Scientist: Which surface of the target, a phosphocarrier protein from Gammaproteobacteria, does this nanobody cover?

The target sequence is: MNRHSCTLLISNKRGLHARASASLASLAACFPCDIGLGPSPEQLCNAKNILEVMMLAASPGTELHLCAEGEQAAEAVSALQQLVNDRFNEDQDSPTKP

The starting nanobody is: QVQLVESGGGLVQAGDSLRLACAASGITINSYTMGWFRQAPGKEREYIARIMRGGDNTYYADSVKGRYTISRDNAKNTAYLQMNSLKPEDTANYYCAASKLFLPGDEEDRYDYWGQGTQVTVSS

Predicted starting complex, target first:
């Protein structure tokens, strides 16, 4: 079983609101593996489904489990962790550049 | 009430093909990960294949990879297992299962609903 997991810390100012959830789901959809996201390994939603991701209602400071299974699972985990660590490219420490 | 009913089993010769069906009621199969397991006489129940909700990704046990194909028809609320190039060692009672979990993997205790099974016998 090609299964990889990590813990994500939601740290962008607005949390998993609609735009952040869409970014996460869109990136997840680039990978052939199945990707679950949720508060515990037993409560994973489909990370490729924008509505399910939004329903997590994760605020800043929330830790989520990310689990990927199948082809390119390690790459998927790494990419999604980077997106979350980059705060979905939303946050204000970037000067509001153009 | 959830019910899974397998059909399509029977007696076939080595090298033949069969298609098993799993008709579901009480759930919408597109919202569940559906799996197939089998149990040969005197052995533990063995994971065969699963099809994931929401993305239709499929996974197979090494023993059947390349020979079996799992699929579903949401309009008929039915999952299928196409079995090609059957061997005598594929002889077993085949079970359909459904899981409430998104990623249940290959562990039978992560599947919540089970059919009663359909027998497949492959003679030499």
């Amino acid at each position: 079983m090609n299964r990889h997991s990590c813990t994500l810390l939601i740290s962008n100012k607005r949390g998993l609101h609609a735009r952040a959830s869409a970014s996460l789901a869109s990136l997840a959809a680039c990978f052939p593996c199945d990707i679950g996201l949720g508060p515990s390994p037993e409560q994973l939603c489909n990370a490729k489904n924008i509505l399910e991701v939004m329903m997590l209602a994760a605020s800043p400071g929330t830790e989520l489990h990310l689990c990927a299974e199948g082809e390119q699972a390690a790459e998927a985990v790494s990419a999604l962790q980077q997106l979350v660590n980059d705060r979905f490219n939303e946050d204000q420490d970037s000067p509001t550049k153009p | 009430q959830v019910q899974l009913v397998e059909s399509g089993g029977g007696l076939v010769q080595a090298g033949d093909s069969l298609r098993l069906a799993c008709a579901a009621s009480g759930i919408t199969i597109n919202s569940y990960t559906m799996g197939w397991f089998r149990q040969a006489p005197g052995k533990e129940r063995e994971y065969i294949a699963r099809i994931m909700r929401g993305g239709d990704n499929t996974y197979y046990a090494d023993s059947v990879k390349g020979r079996y194909t799992i699929s579903r028809d949401n309009a008929k609320n039915t999952a299928y297992l196409q079995m090609n190039s059957l061997k005598p060692e594929d002889t077993a009672n085949y079970y359909c299962a459904a899981s409430k979990l998104f990623l249940p993997g290959d562990e039978e205790d992560r599947y919540d609903y089970w059919g009663q099974g359909t027998q497949v016998t492959v003679s030499s």

Colleague: It covers strands bearing the target's Asp34, Ile35, Cys67 and Glu69, the loop from Glu42 to Asn46, and Glu52 on a helix, using its CDR2 and CDR3 loops. Numbering is sequential along each chain, with no antibody scheme. All structures and outcomes here are computed, not measured.

Scientist: Call the best design so far the reference, and make each new design from it. How does the nanobody fare with Gly54 to His, Tyr59 to Gln and Gly105 to Asn?

Colleague: It is predicted to fare far worse. In the reference, Tyr59 hydrogen-bonds to the target's Asp34 and the backbone of Glu69, while both glycines only graze the target. The variant cannot be placed reliably. Losing the tyrosine is a plausible cause, but any of the three could contribute.

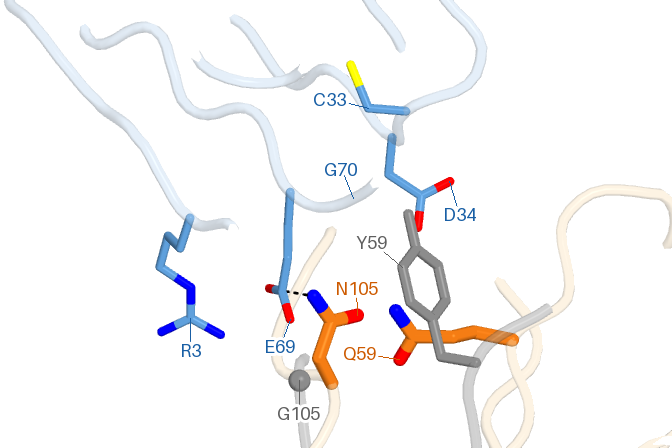
Tyr59 to Gln and Gly105 to Asn near the target's Arg3, Asp34 and Glu69, with old side chains gray, new ones orange and target residues blue. Each close-up shows one of several predicted models, with close polar atoms joined by dashes; the text follows the consensus of the predictions, so the two can differ.

Scientist: What happens to affinity with Arg53 to Lys, Gly54 to Lys and Asn57 to Thr?

Colleague: Predicted affinity falls sharply. Arg53 normally forms a salt bridge with the target's Glu52, and Asn57 hydrogen-bonds to Asp34 and the backbone of Pro32. No dependable complex emerges, so I can only suggest that lysine and threonine lack the geometry for those bonds.

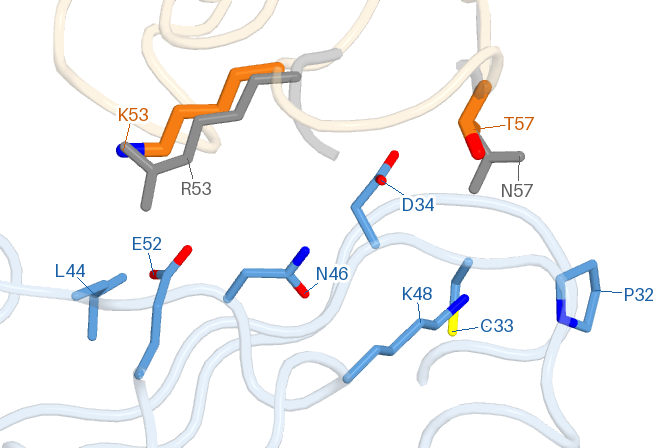
Asn57 to Thr and Arg53 to Lys, laid onto the earlier design's pose, near the target's Pro32, Asp34 and Glu52.

Scientist: Do Arg53 to Trp, Ser99 to Thr and Leu101 to Arg make a weaker or stronger partner?

Colleague: Weaker, the prediction suggests. Trp53 merely brushes the target's Glu52, so that salt bridge is gone. Arg101 makes a new one with the target's Glu42, where leucine only rests against it, but this apparently does not compensate. Position 99 has no lasting contact either way.

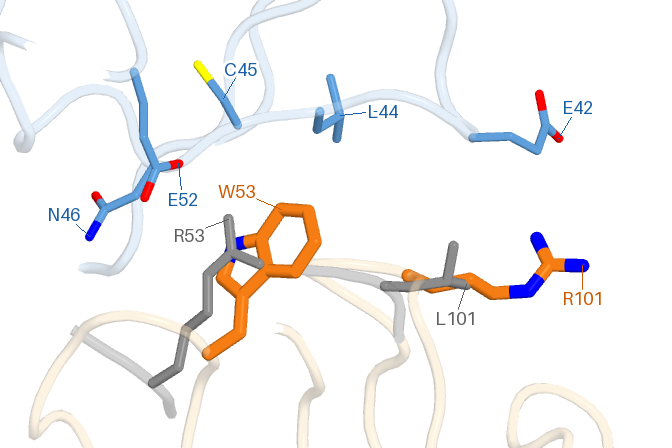
Arg53 to Trp and Leu101 to Arg beside the target's Glu42, Leu44 and Glu52.

Scientist: What does Phe102 to Asn mean for target engagement?

Colleague: Much weaker engagement is expected. The ring lies against the target's Ile35, Gly36, Leu44, Cys45 and Asn46, spanning strand and loop. A small polar amide probably cannot cover that patch, though the variant's placement is too uncertain to inspect.

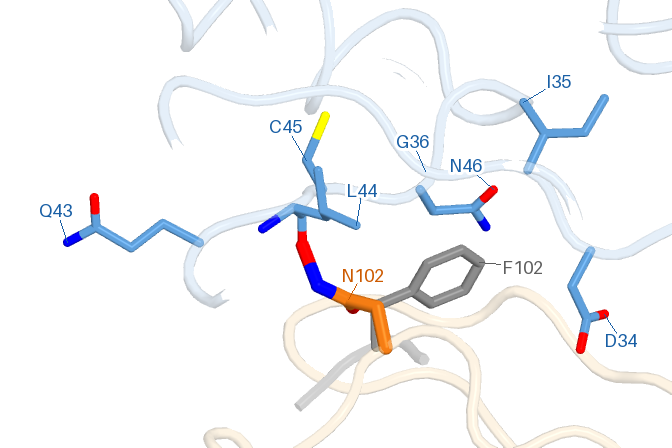
Phe102 to Asn among the target's Ile35, Gly36, Leu44, Cys45 and Asn46.

Scientist: Does Gly105 to Arg weaken or strengthen binding?

Colleague: It weakens predicted binding. Glycine hardly reaches the target's Glu69, whereas arginine presses against the target's Arg3, and the two positive charges probably repel. The binder's Phe102 and Leu103 gain some packing, but its Tyr59 loses contact with Gly70 and a hydrogen bond to the Asp34 backbone.

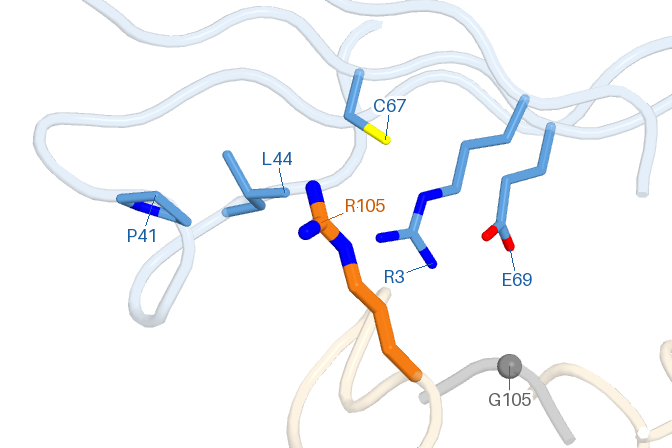
Gly105 to Arg near the target's Arg3 and Glu69.

Scientist: Do Arg50 to Glu and Tyr59 to Arg improve on the reference?

Colleague: No, predicted binding declines steeply. Arg50 pairs with the target's Glu69, so reversing its charge would set acid against acid, and the ring of Tyr59 disappears too. With no trustworthy structure for the variant, and both changed together, I cannot divide the blame.

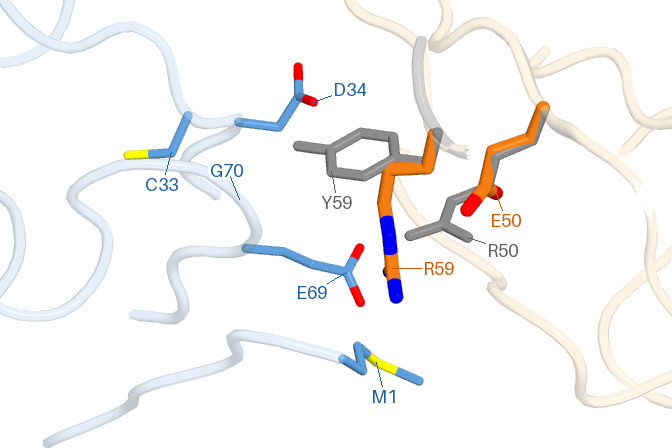
Tyr59 to Arg and Arg50 to Glu, laid onto the earlier design's pose, near the target's Asp34, Glu69 and Gly70.

Scientist: How does Leu103 to Gln fare?

Colleague: Far worse, by prediction. Leucine sits against the target's Asp34 and Cys67 on the strands, while the glutamine design finds no convincing position. The two side chains are similar in size, which suggests this spot needs a nonpolar one.

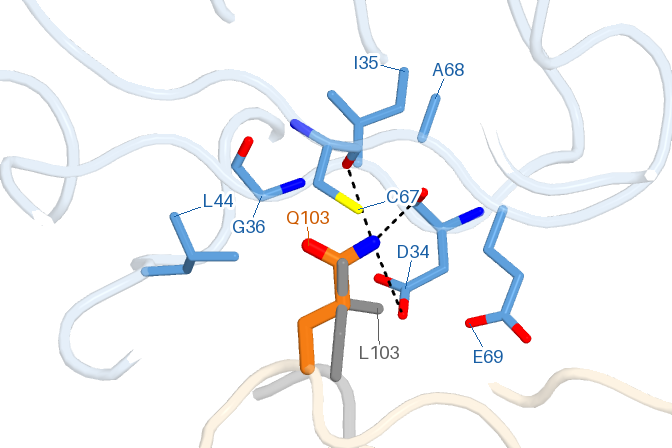
Leu103 to Gln beside the target's Asp34, Ile35 and Cys67.

Scientist: How does affinity change with Asn30 to Arg and Met52 to Gly?

Colleague: Predicted affinity falls. Asn30, in CDR1, has no regular target contact, while Met52 leans on the target's Asp34. Glycine would remove that packing and may loosen CDR2, but the new arrangement is uncertain and neither mutation is isolated.

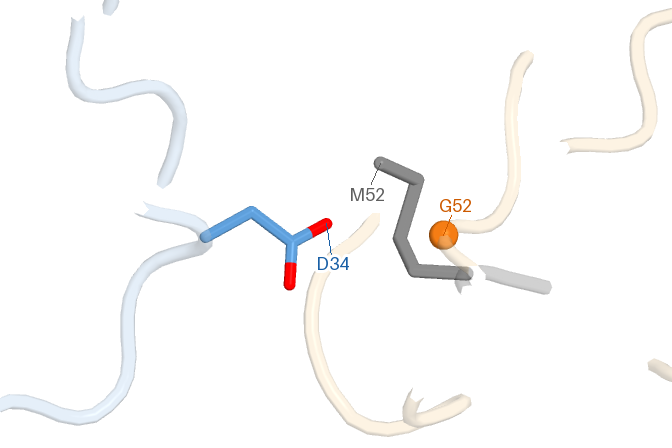
Met52 to Gly beside the target's Asp34.

Scientist: Is the Arg110 to Glu design a weaker or stronger partner?

Colleague: Much stronger, it appears from the prediction, and it becomes the reference. Neither side chain keeps contact with the target, so direct contacts do not explain it. Elsewhere, the binder's Pro104 backbone gains a hydrogen bond to the target's Arg3, and Leu103 reaches the target's Leu44. However, the binder's Arg50 now lies near the like-charged Arg3, and Tyr59 loses its bond to the Asp34 backbone. The charge reversal may alter how CDR3 settles.

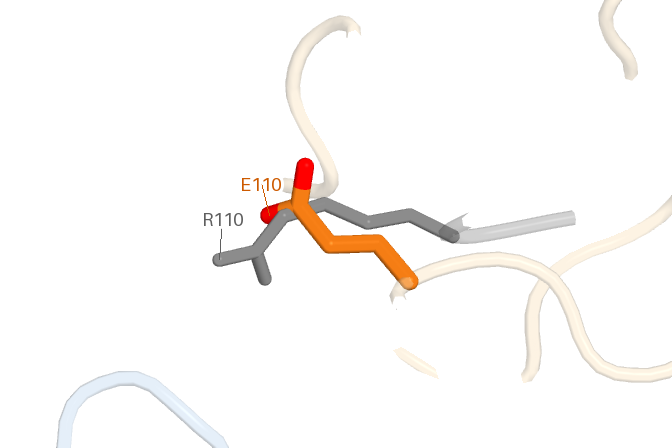
Arg110 to Glu, with no target residue close enough to be drawn.

Scientist: With Glu110 carried forward, what follows from Phe102 to His?

Colleague: Far weaker engagement is predicted. Phenylalanine covers the target's Ile35, Gly36, Cys45 and Asn46. Histidine lies along Leu44, Cys45 and Asn46 and hydrogen-bonds to the Ile35 backbone, but gives up the packing on the strand. That bond seems a poor exchange for a larger, nonpolar ring.

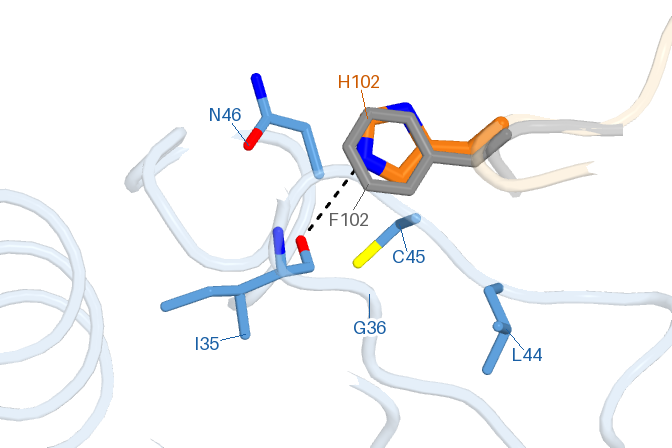
Phe102 to His among the target's Ile35, Gly36, Leu44, Cys45 and Asn46.

Scientist: Do Met52 to Leu, Leu101 to Ser and Asp106 to Glu weaken or strengthen binding?

Colleague: They strengthen it in the model, and all three enter the reference. Leu52 keeps methionine's contact with the target's Asp34, and Glu106 newly reaches its Met1. Ser101 still touches Glu42 and adds hydrogen bonds to the target backbone at Pro41 and Leu44, so a small hydroxyl side chain may suit this loop, though the credit is shared.

Nearby, the binder's Phe102 gains a backbone-to-backbone bond with Leu44, and Leu103 gains packing against Asp34 and Ile35. Some contacts with the target's Pro32, Gly36 and Gly70 are lost.

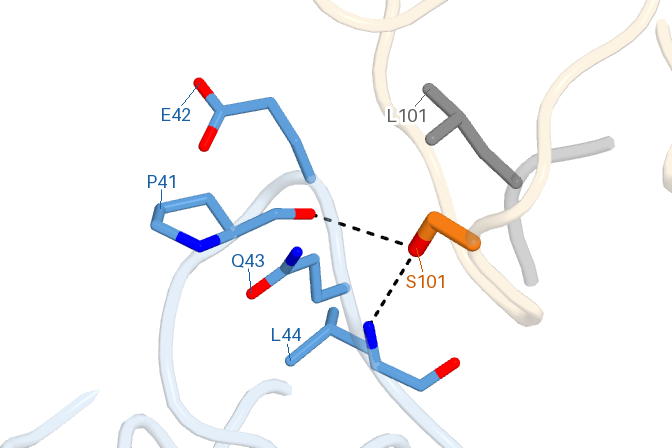
Leu101 to Ser beside the target's Pro41, Glu42, Gln43 and Leu44.

Scientist: Is binding improved by Arg50 to Asn with Gly105 to Trp?

Colleague: No, computed binding drops a long way, and the complex has no well-defined arrangement. Neutral asparagine cannot keep the salt bridge to the target's Glu69. Tryptophan may also crowd the spot where glycine just skims the target's Arg3.

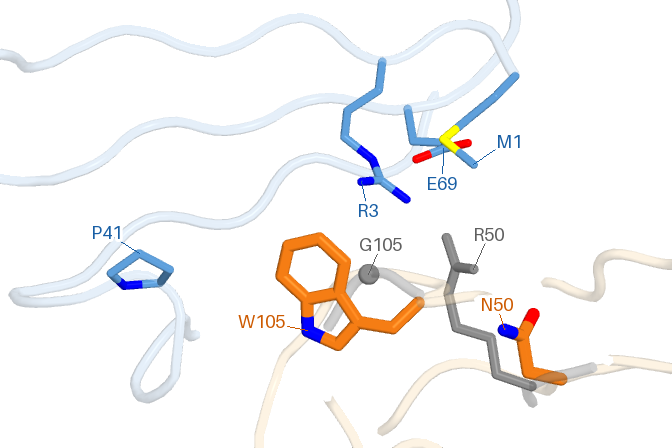
Gly105 to Trp and Arg50 to Asn near the target's Arg3 and Glu69.

Scientist: How does Thr58 to Ala with Asp109 to Glu fare?

Colleague: About equally in the prediction, so the reference stays. Position 58 makes no persistent contact in either form. Asp109 sits near the target's like-charged Glu42, and Glu109 keeps that charge while only grazing it, so little changes at the interface.

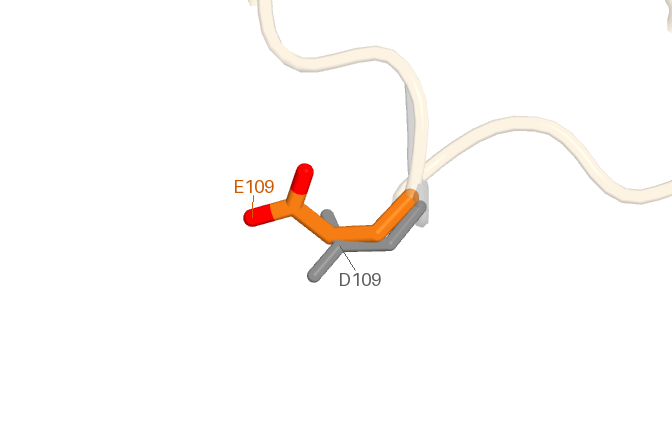
Asp109 to Glu, with no target residue near enough to be drawn.

Scientist: What do Arg53 to Lys and Asn57 to Leu do to affinity?

Colleague: Predicted affinity falls heavily. Lys53 loses the salt bridge to the target's Glu52 and only brushes Leu44, so positive charge alone seems insufficient to hold that pairing. Leu57 has no amide to hydrogen-bond with the target's Asp34 and scarcely meets it. Either loss could matter.

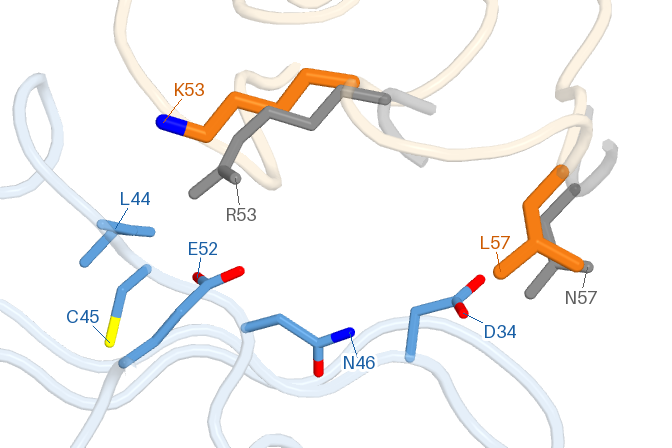
Arg53 to Lys and Asn57 to Leu near the target's Asp34, Leu44 and Glu52.

Scientist: Is a design with Arg53 to Ser, Ser101 to Thr and Phe102 to Gly a weaker or stronger partner?

Colleague: Much weaker, as modelled, with no reliable placement. It removes both the arginine that pairs with the target's Glu52 and the ring covering Ile35, Cys45 and Asn46. Threonine retains a hydroxyl that could bond to the target loop, but its own effect cannot be read here.

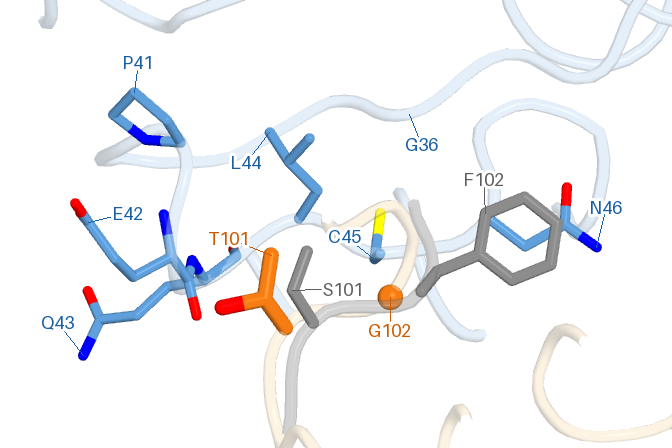
Phe102 to Gly and Ser101 to Thr, laid onto the earlier design's pose, near the target's Pro41, Leu44, Cys45 and Asn46.

Scientist: What is the consequence of Arg53 to Lys, Tyr59 to Pro and Phe102 to Ile?

Colleague: Engagement is expected to be far weaker. The original residues hold the target at Glu52, at Asp34 and Glu69, and around Cys45, respectively. Both aromatic rings go, and proline may distort the binder's backbone. That is inference, since how this variant would sit is unresolved.

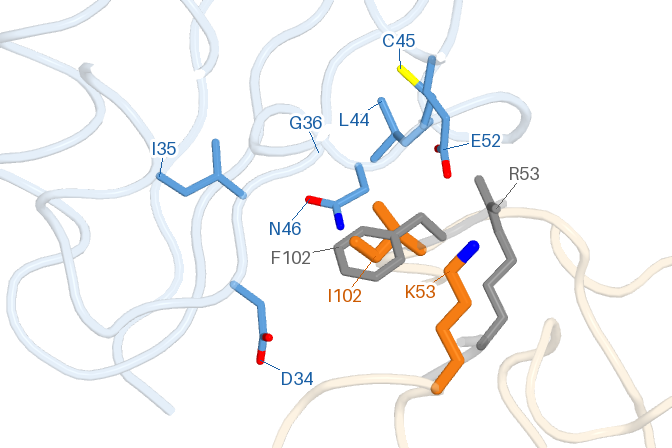
Phe102 to Ile and Arg53 to Lys near the target's Ile35, Cys45, Asn46 and Glu52.

Scientist: Do Gly55 to Thr and Ser101 to Thr weaken or strengthen binding?

Colleague: They strengthen predicted binding, and this design becomes the reference. Thr101 preserves serine's contacts with the target's Pro41, Glu42 and Leu44, while Thr55 lightly meets Asn46, where glycine has no steady contact. The binder's Arg53 gains a bond to the Leu44 backbone, Phe102 packs against Leu44, and Asp109 is no longer close to the like-charged Glu42. The fit around the target loop seems snugger, through either mutation or both.

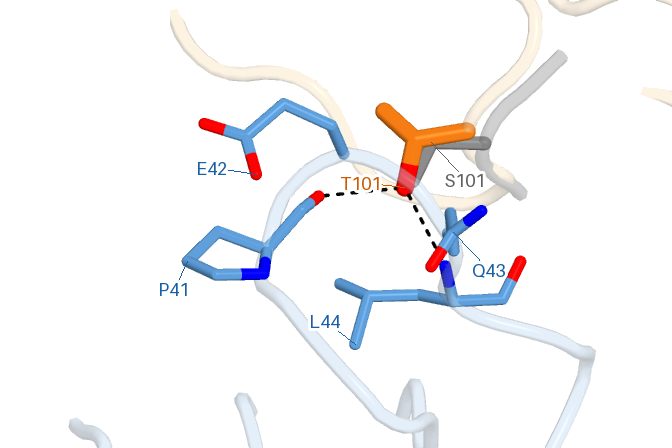
Ser101 to Thr beside the target's Pro41, Glu42, Gln43 and Leu44.

Scientist: Does Pro104 to Ser improve on that reference?

Colleague: No, modelled binding declines greatly. Proline's backbone hydrogen-bonds to the target's Arg3, which serine hardly contacts. The binder's Thr101 also loses its bond to Pro41, and Phe102 its packing against Leu44. Proline's rigidity probably holds this stretch of CDR3 in shape.

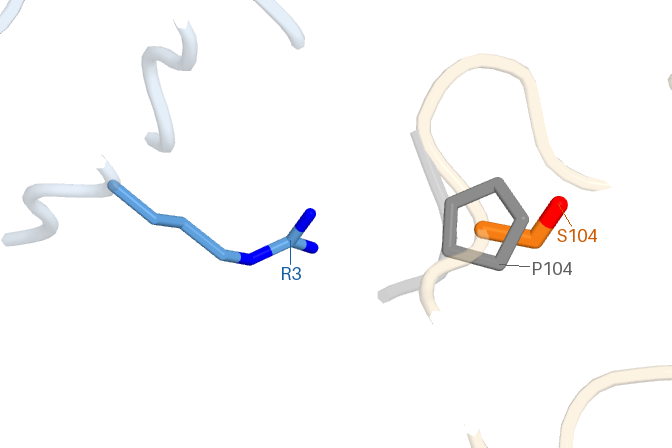
Pro104 to Ser beside the target's Arg3.

Scientist: How does Tyr59 to Phe fare?

Colleague: It is predicted to fare worse. The ring still rests on the target's Asp34 and Glu69, but the hydrogen bonds to Asp34 and the Glu69 backbone vanish. Only the hydroxyl is removed, which argues that those bonds contribute beyond the packing.

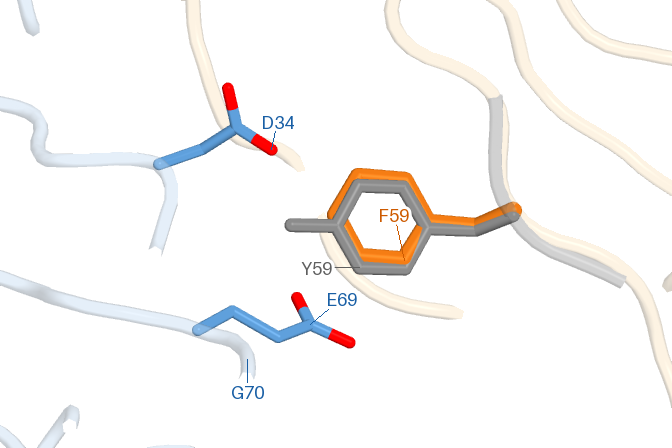
Tyr59 to Phe beside the target's Asp34, Glu69 and Gly70.

Scientist: Which design is best overall?

Colleague: The one carrying Met52 to Leu, Gly55 to Thr, Leu101 to Thr, Asp106 to Glu and Arg110 to Glu. It is predicted to bind far better than the start, and its interface is modelled with confidence.

Its sequence is: QVQLVESGGGLVQAGDSLRLACAASGITINSYTMGWFRQAPGKEREYIARILRGTDNTYYADSVKGRYTISRDNAKNTAYLQMNSLKPEDTANYYCAASKTFLPGEEEDEYDYWGQGTQVTVSS

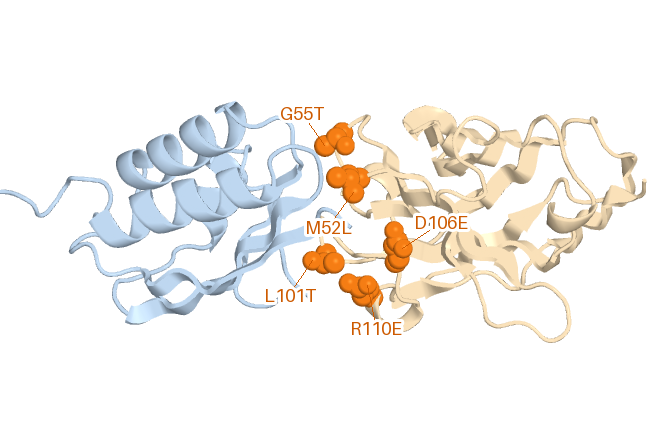
The whole final complex, with the target pale blue, the binder pale orange and side chains that differ from the start as orange spheres.

Scientist: So what does this target want from a binder?

Colleague: The predictions favor a nonpolar centre in CDR3: Phe102 over the target's Ile35 and Leu44 to Asn46, and Leu103 on the strands around Cys67. Beside them they favor a rigid Pro104, whose backbone bonds to the target's Arg3. Single mutations support all three. They also favor glutamate over arginine at binder position 110, apparently indirectly.

In CDR2 they favor partners for the target's acids: Tyr59 with its hydroxyl and Asn57 for Asp34, Arg50 for Glu69, and Arg53 for Glu52, with a nonpolar residue at binder position 52 against Asp34. A small hydroxyl side chain at 101 in CDR3 suits the target loop's backbone. Apart from Tyr59, these preferences rest on combined mutations and are less certain.

The predictions argue against polar replacements at binder positions 102 and 103, against giving up the proline or either salt-bridging arginine, and against a bulky or positive side chain at 105, next to the target's Arg3.